# Reading an Antibody Interface on Damage-Inducible Protein DinB

The target is damage-inducible protein DinB from the Bacteroidota/Chlorobiota group.

Target sequence: MVLVLREAWDRSNQVTIKLLEEIPEHYLSVKPSYGGRSVGAQFSHINNVRVQWLNAIDPVRYTGLILLQKDDHTYKSKIAEALRISSDRTGDLIDQSIRTDMKVKGFKNGINSFLFYLVSHDSHHRGQVITTLKSAKLNLDNKFLFDLWNSY

Starting antibody Fv, each chain numbered sequentially: VH: QVHLVQSGAEVKKPGASVKVSCKASGYTSTDEPMHWVRQAPGQRLEWMGWIILRSDWTRYSQKFQDRVTITRDTSASTAYMELSSLRSEDTAVYYCALPLYSSDPTLLAIWGQGTMVTVSS VL: DIVMTQSPDSLAVSLGERATINCKSSQNDFEFEFIEILVAWYQQKPGQPPKLLFYWTSIRASGVPDRFSGSGSGTDFTLTISSLQAEDVAVYYCHQPFYDHWTFGGGTKVEIK

A model of the two together, with the target as the first chain:
Amino acid sequence: MVLVLREAWDRSNQVTIKLLEEIPEHYLSVKPSYGGRSVGAQFSHINNVRVQWLNAIDPVRYTGLILLQKDDHTYKSKIAEALRISSDRTGDLIDQSIRTDMKVKGFKNGINSFLFYLVSHDSHHRGQVITTLKSAKLNLDNKFLFDLWNSY
Amino acid sequence: QVHLVQSGAEVKKPGASVKVSCKASGYTSTDEPMHWVRQAPGQRLEWMGWIILRSDWTRYSQKFQDRVTITRDTSASTAYMELSSLRSEDTAVYYCALPLYSSDPTLLAIWGQGTMVTVSS
Amino acid sequence: DIVMTQSPDSLAVSLGERATINCKSSQNDFEFEFIEILVAWYQQKPGQPPKLLFYWTSIRASGVPDRFSGSGSGTDFTLTISSLQAEDVAVYYCHQPFYDHWTFGGGTKVEIK
Repeated sequence: MVLVLREAWDRSNQVTIKLLEEIPEHYLSVKPSYGGRSVGAQFSHINNVRVQWLNAIDPVRYTGLILLQKDDHTYKSKIAEALRISSDRTGDLIDQSIRTDMKVKGFKNGINSFLFYLVSHDSHHRGQVITTLKSAKLNLDNKFLFDLWNSY
Repeated sequence: QVHLVQSGAEVKKPGASVKVSCKASGYTSTDEPMHWVRQAPGQRLEWMGWIILRSDWTRYSQKFQDRVTITRDTSASTAYMELSSLRSEDTAVYYCALPLYSSDPTLLAIWGQGTMVTVSS
Repeated sequence: DIVMTQSPDSLAVSLGERATINCKSSQNDFEFEFIEILVAWYQQKPGQPPKLLFYWTSIRASGVPDRFSGSGSGTDFTLTISSLQAEDVAVYYCHQPFYDHWTFGGGTKVEIK
């Protein structure tokens, strides 16, 4: 019951990691034709939004976290490691908020609103990754894309 | 309690390399970056880079990236910083430091005792 | 990278008087404008490693006397010694541990006038 939020968050991050792992490493530099973030930069953005929000919410507990930089955007292993760490720290916030009824800075309705925001944000940028690859004719397998939803 | 113990002082000639060790005791997480920082006499503290012991992921300061190599031995909870092509301006005290933001919020960073490296001909 | 700029470089203060040390961070490419940089303050005496005084801008480390106070927000941070004592003669550094790419201020040497 109390673990439901933590488990749901962990599974959402697993979807993001599974997508990242399916993408060949040399596709991480692919950009949309209109410009904007490359595929690797999109995953890096997912991580960095998590990190900056965690710090804003509880700067005492979540300081010194790792931001992915431009030089990291083409390294699948670095992006995956950062996403694992930021996901674990998000899980720590969930656990903390359940135990202490803490306020979540920037989110009046507390931890649930923050988690919906992060999940929505991750999903939004996963969609942009898939669209970027599709527009470049580097489509991922349709069965794989359908099966991602079975992670929940 | 976490405690960082560094290897002893070293005297080197220009052009040589130095390898300084930093052993963490009481440290159970391997996800925090272990940082390396130096301070030349009368100068500011300078960040050199870090390593994550679990993944062997390193990040280096642009100033040092061509000469510094940070490595680890996870079985001994030890990191190593090697600085090559030493110059006289590399004479400094070298520190390792470990932020513990996930374990104890009162421990922003624990510093090693420092290792004096003297580069002279 | 976040550049930390301390002022003054040195400060001479009479015993029992107030000492004020300032640290200013450069602007950076944060995703959100509401993100705040949090700083640490260190005291360093000759021949010794740096000693933590404050972390998260304003939280006192264990064993630090009440005469020390830390404050600030945004890009401007202050360490204050309300009544300088002889043992407070040292160099003081601000430190940005907020992101993994650590940066340090240039230091402020505090002396007795």

Every structure and every verdict on binding below is computed; nothing here has been measured.

## Heavy-chain R59L

What happens when the arginine at heavy-chain position 59, in CDR-H2, becomes leucine?

Prediction: the variant is inferior by the score, so the template stays as it is. In the template, R59 hydrogen-bonds to the backbone of target L67, packs against target Q69 and forms a salt bridge with target D72. The model gives no trustworthy placement for L59. A likely reason for the loss is that leucine, being nonpolar, can replace neither the salt bridge nor the hydrogen bond.

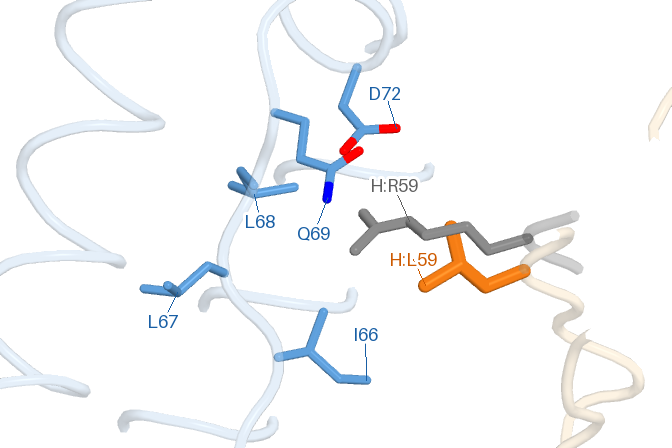
Heavy-chain R59L, laid onto the template's pose, with the old side chain in gray, the new one in orange and target residues I66, L67, L68, Q69 and D72 in blue. The close-ups each come from a single predicted structure, whose polar contacts are dashed; only those that persist from model to model count as bonds in the text.

## Heavy-chain L100F + light-chain D100T

Two mutations arrive together, one in CDR-H3 and one in CDR-L3. How does the pair fare?

Prediction: a loss, and the template is unchanged. Heavy-chain L100 has no steady target contact to begin with. Light-chain D100 packs on target I66 and hydrogen-bonds to the backbone of target L67. Neither new residue can be placed reliably. Threonine lacks aspartate's charge but can still hydrogen-bond, so the contacts don't settle the cause, and the two mutations can't be separated.

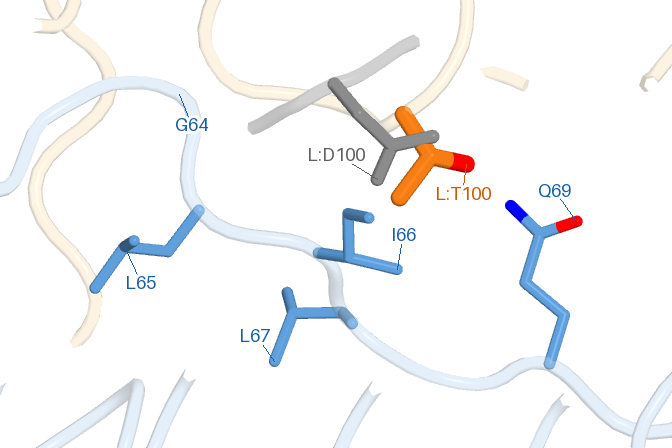
Light-chain D100T beside target residues G64, L65, I66, L67 and Q69.

## Heavy-chain W57F + light-chain I35G

Here a tryptophan in CDR-H2 becomes phenylalanine while an isoleucine in CDR-L1 becomes glycine. Does the template tolerate both?

Prediction: the double variant is expected to hurt binding and is set aside. Heavy-chain W57 packs across target I66, L68, K78, E81 and A82, while light-chain I35 packs on target Q52. The variant's own contacts are too uncertain to read. Both replacements are smaller, which probably means less packing, but the share of each mutation is unknown.

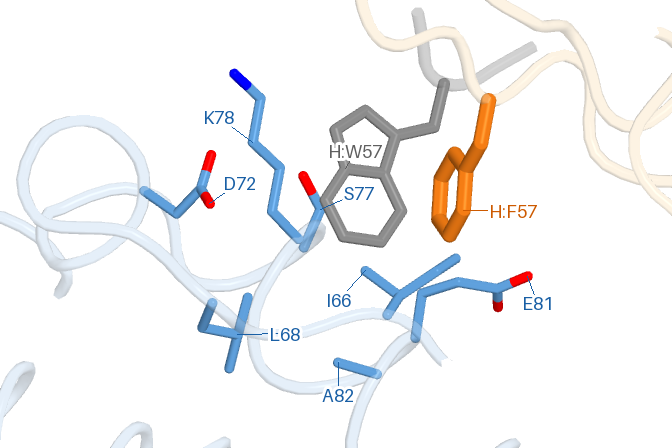
Heavy-chain W57F, laid onto the template's pose, near target residues I66, L68, K78, E81 and A82.

## Heavy-chain R54S + heavy-chain R59Y

Both of these mutations fall in CDR-H2, and both remove an arginine. What does the pair do?

Prediction: inferior by the score; the template holds. R54 sits near target R84, a like charge, so serine might have been expected to ease some repulsion. R59 holds target L67, Q69 and D72 through the hydrogen bond, packing and salt bridge already described. With no dependable pose for the variant, one inference is that an uncharged tyrosine cannot keep the salt bridge. What R54S contributes stays open.

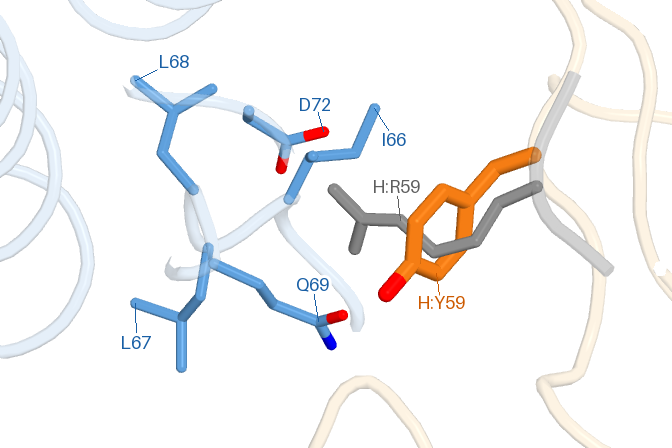
Heavy-chain R59Y, laid onto the template's pose, with target residues I66, L67, L68, Q69 and D72.

## Light-chain Y99N

Can asparagine stand in for the tyrosine at light-chain position 99, in CDR-L3?

Prediction: a loss, so Y99 remains in the template. That tyrosine packs on target Q52 and L67. Asparagine is smaller and has no aromatic ring, so it probably offers less surface to either residue. The model doesn't settle on where N99 goes.

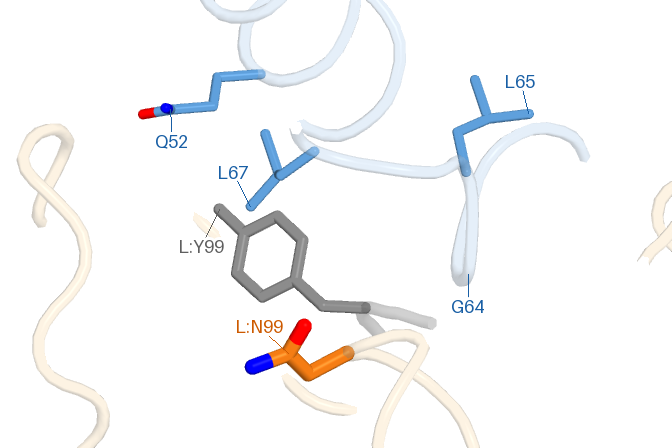
Light-chain Y99N beside target residues Q52, G64, L65 and L67.

## Heavy-chain R59K

Lysine keeps the positive charge at heavy-chain position 59. Is that enough?

Prediction: this variant, too, is inferior by the score, and arginine stays. The template's R59 combines a salt bridge to target D72, a hydrogen bond to the backbone of target L67 and packing on target Q69. K59 has no confidently modelled contacts to compare. Since lysine is also positively charged, charge alone appears insufficient here; arginine's larger polar group may matter as well.

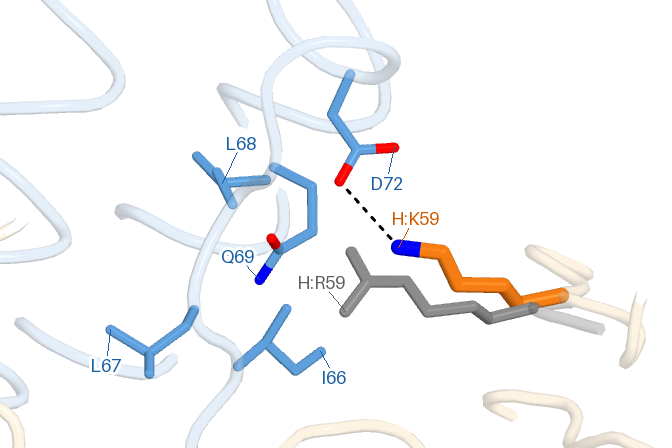
Heavy-chain R59K near target residues I66, L67, L68, Q69 and D72.

## Heavy-chain R59Y + light-chain D100N

This variant changes one residue on each chain, in CDR-H2 and CDR-L3. What should the combination do?

Prediction: it is expected to hurt, and neither mutation is kept. The template's heavy-chain R59 engages target L67, Q69 and D72, and its light-chain D100 packs on target I66 and hydrogen-bonds to the backbone of target L67. Both mutations remove a charge, which may weaken the polar side of the interface. The variant's pose is unreliable, and the pair alone cannot divide the blame.

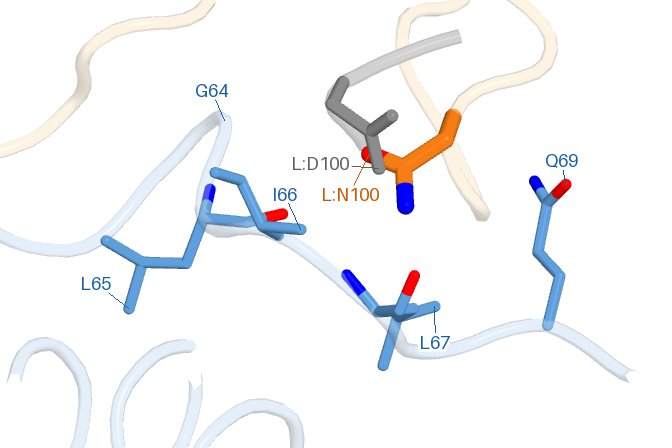
Light-chain D100N, laid onto the template's pose, near target residues G64, L65, I66, L67 and Q69.

## Heavy-chain R59I + heavy-chain Y101Q

An isoleucine enters CDR-H2 and a glutamine enters CDR-H3. How does the variant compare?

Prediction: another loss against the unchanged template. R59 supplies the salt bridge to target D72 and the hydrogen bond to the backbone of target L67, neither of which nonpolar isoleucine can offer. Y101 makes only slight contact with target R61 and R89. The new side chains have no well-defined positions, and the effect of Y101Q isn't isolated.

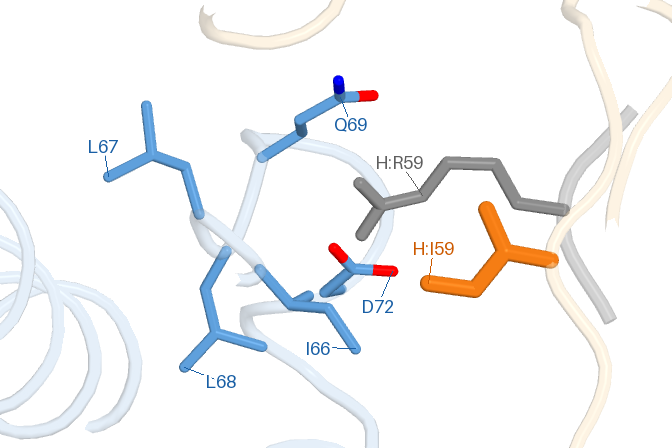
Heavy-chain R59I, laid onto the template's pose, with target residues I66, L67, L68, Q69 and D72.

## Heavy-chain R59Y

What does tyrosine at heavy-chain position 59 do with no other mutation beside it?

Prediction: inferior by the score, so the template still carries R59. By itself, then, R59Y is enough to produce a predicted loss, and the earlier pairs containing it say little about their partner mutations. Tyrosine can pack and hydrogen-bond, but it is neutral, so the salt bridge to target D72 probably goes. Its actual contacts remain unclear in the model.

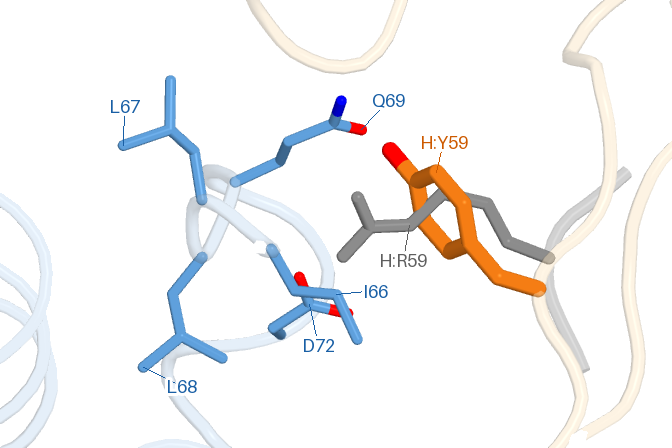
Heavy-chain R59Y, laid onto the template's pose, with target residues I66, L67, L68, Q69 and D72.

## Light-chain P97Q

In CDR-L3, a proline becomes glutamine. Does this position matter?

Prediction: far superior by the score, and P97Q joins the template. The local contacts are modest: P97 lightly meets target T63 and G64, and Q97 only grazes T63. Elsewhere, light-chain F34 gains packing on target Q52 and light-chain Y99 on target N55, while light-chain L38 loses target P59 and light-chain F98 loses target N55. These exchanges don't explain so large a gain.

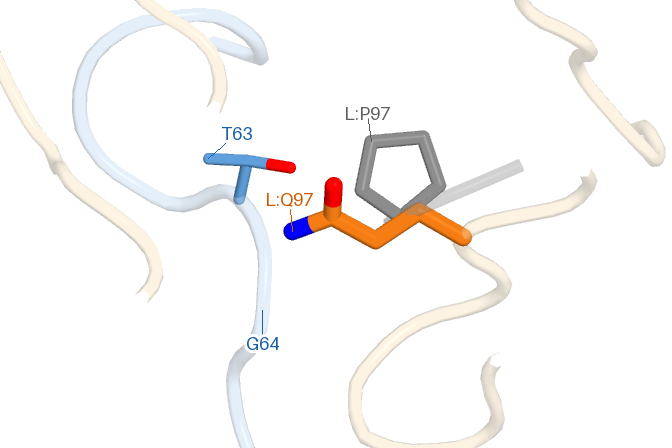
Light-chain P97Q beside target residues T63 and G64.

## Heavy-chain D31Y

What follows when an acidic residue in CDR-H1 becomes aromatic and neutral?

Prediction: a loss, leaving D31 in the template. D31 pairs with target R84 and packs on target I85, but lies near the like charges of target E81 and D88. Y31 packs on target I85 and R89. Heavy-chain E32 also loses its salt bridge with target R89, although light-chain E36 gains one with target K105. Losing the R84 salt bridge may outweigh relief from the like charges, but the contacts point both ways.

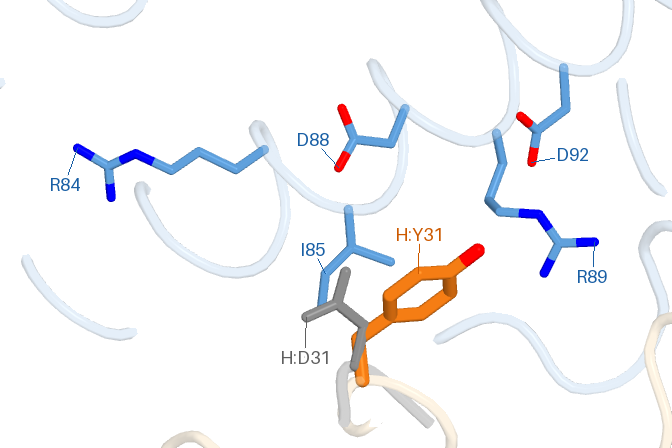
Heavy-chain D31Y near target residues R84, I85, D88, R89 and D92.

## Heavy-chain W57F + light-chain E31D

The W57F mutation now meets a conservative acidic swap in CDR-L1. What does this variant do?

Prediction: a large loss, and the template is retained. Heavy-chain W57 packs on target I66, L68, K78, E81 and A82; light-chain E31 forms a salt bridge with target R37. Aspartate keeps the negative charge but is shorter, and phenylalanine is smaller than tryptophan, so both contacts may suffer. No firm pose emerges to show which matters more.

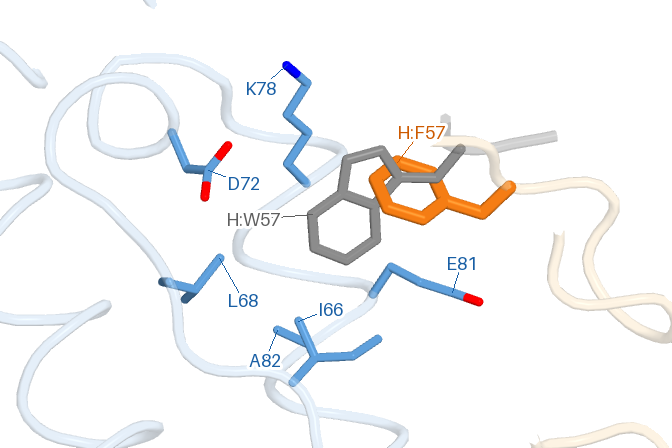
Heavy-chain W57F, laid onto the template's pose, near target residues I66, L68, K78, E81 and A82.

## Heavy-chain P33L + heavy-chain I52L

Two leucines enter the heavy chain, in CDR-H1 and CDR-H2. Do they suit the surface they face?

Prediction: superior by the score, and both leucines pass into the template. L33 keeps the packing on target I66 that P33 had. L52 moves from I66 to target E81 and I85. Heavy-chain S55 loses its hydrogen bond to and packing on E81, while heavy-chain D31 no longer sits close to that like charge. Easing this repulsion may help, but the mutations' separate effects are unknown.

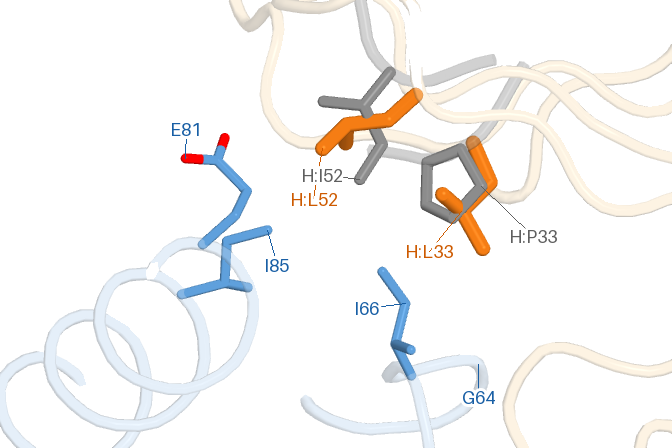
Heavy-chain P33L and I52L with target residues G64, I66, E81 and I85.

## Light-chain F98Y

What does adding a hydroxyl to the aromatic residue at light-chain position 98, in CDR-L3, do?

Prediction: a gain, so Y98 enters the template. F98 makes only marginal contact with target L67, whereas Y98 packs on it. Tyrosine keeps the aromatic ring, and the fuller nonpolar contact is a plausible source of the improvement.

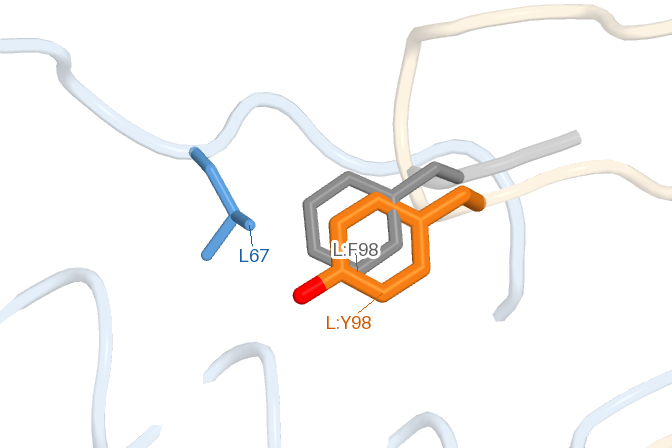
Light-chain F98Y beside target residue L67.

## Heavy-chain R54P + heavy-chain R59Y

CDR-H2 changes at two arginines again, this time with proline at position 54. What is the outcome?

Prediction: far inferior by the score; both arginines stay. In the current template R54 forms a salt bridge with target E81 and packs on target R84 despite their like charges. R59 keeps its contacts with target L67, Q69 and D72. Two positive charges disappear, so both salt bridges are probably lost. The variant's arrangement can't be read with confidence, and R54P is never tested alone.

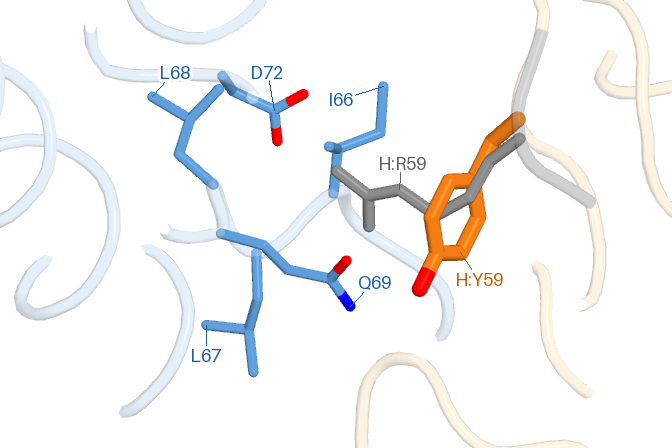
Heavy-chain R59Y, laid onto the template's pose, with target residues I66, L67, L68, Q69 and D72.

## Heavy-chain D31Y + heavy-chain P105D

D31Y returns on the newer template, joined by a proline-to-aspartate mutation in CDR-H3. What does the pair do here?

Prediction: superior by the score, and both mutations are carried forward. D31 has a salt bridge with target R84 but sits near the like charge of target D88. Y31 instead packs on target I85 and D88 and hydrogen-bonds to D88, so replacing repulsion with attraction may help. P105 gives up packing on target V60, and D105 lightly meets target R61. Light-chain F32 gains target A56, and light-chain L38 gains V60. D31Y lost alone on an earlier template; whether P105D or the changed background makes the difference is unresolved.

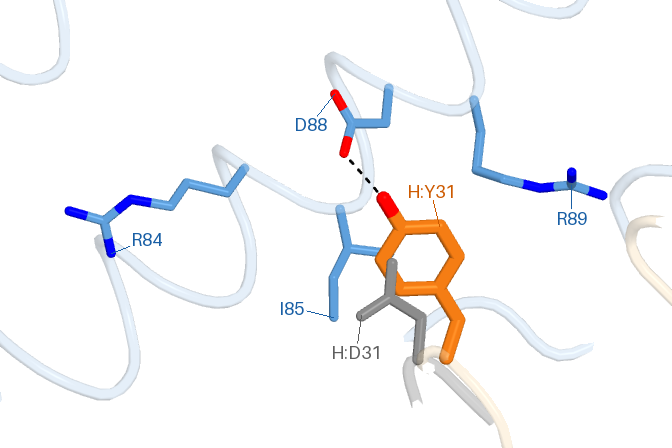
Heavy-chain D31Y near target residues R84, I85, D88 and R89.

## Heavy-chain W57F + light-chain Y99L

Two aromatic residues, one on each chain, give way to smaller side chains. How does the variant compare?

Prediction: a large loss, and the template keeps both aromatics. F57 still packs on target I66, L68 and K78 but loses E81 and A82. L99 keeps target V51, N55 and L67, gains L65 and loses Q52. The whole pose shifts: heavy-chain L33 drops target I66, and light-chain F34 drops target K105, while light-chain W56 gains target P59. Reduced aromatic packing is a reasonable inference, though the two mutations remain entangled.

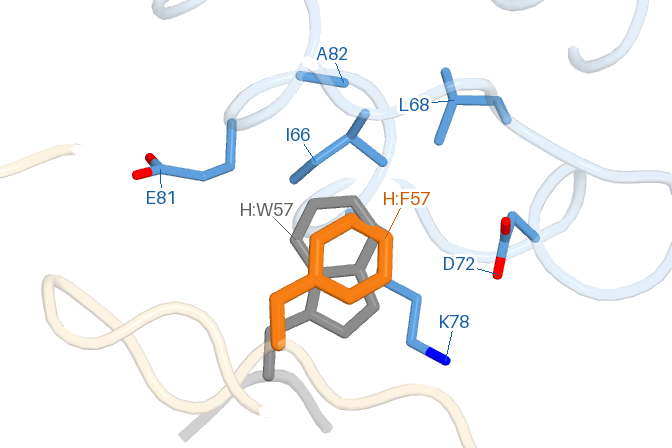
Heavy-chain W57F near target residues I66, L68, K78, E81 and A82.

## The final design

The best design is the template carrying light-chain P97Q and F98Y with heavy-chain D31Y, P33L, I52L and P105D. It is far superior to the start by the score, and its interface is confidently modelled.

Final sequence: VH: QVHLVQSGAEVKKPGASVKVSCKASGYTSTYELMHWVRQAPGQRLEWMGWILLRSDWTRYSQKFQDRVTITRDTSASTAYMELSSLRSEDTAVYYCALPLYSSDDTLLAIWGQGTMVTVSS VL: DIVMTQSPDSLAVSLGERATINCKSSQNDFEFEFIEILVAWYQQKPGQPPKLLFYWTSIRASGVPDRFSGSGSGTDFTLTISSLQAEDVAVYYCHQQYYDHWTFGGGTKVEIK

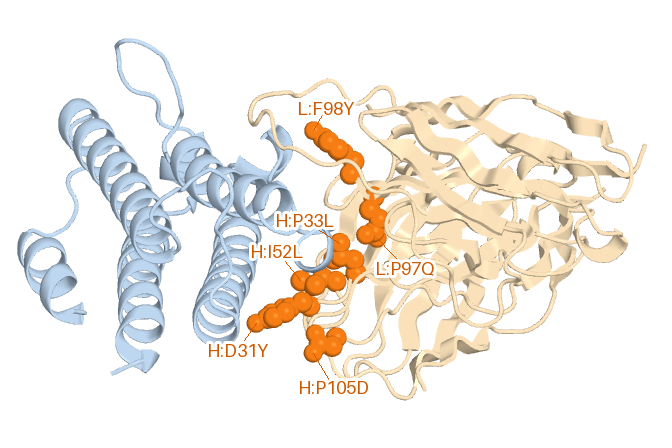
The whole final complex, with the target in pale blue, the binder in pale orange and the side chains that differ from the start as orange spheres.

## What this target wants from a binder

The predictions favor arginine at heavy-chain position 59, facing target L67, Q69 and D72. Leucine, lysine and tyrosine each lose there alone, and isoleucine loses in a pair. Neither positive charge nor hydrogen-bonding ability alone seems sufficient.

Around target I66, they favor nonpolar and aromatic packing from heavy-chain W50, L33 and W57. Tryptophan at 57 also reaches L68, K78, E81 and A82. Phenylalanine there loses in all three trials, always with a partner, so keeping W57 is prudent rather than proven. Heavy-chain L52 suits E81 and I85, while R54 can pair with E81; its replacements were tested only alongside R59Y.

At heavy-chain position 31, context matters: tyrosine is expected to hurt on one template and to help on a later one with P105D. Near target E81 and D88, extra negative charge deserves caution.

On the light chain, F32, F34, L38 and W56 form a largely nonpolar surface against target W53, A56, P59 and V60. Y99 should stay aromatic: asparagine loses alone, and leucine loses beside W57F. D100 contacts target L65, I66 and L67, and both replacements lose, though only in pairs. Tyrosine at 98 is favored over phenylalanine, and glutamine at 97 strongly over proline, for reasons the contacts leave unclear.

The advice, then, is to preserve the R59 anchor and the broad aromatic contacts, place nonpolar side chains against I66 and I85, and avoid shrinking or neutralizing residues that already hold the target.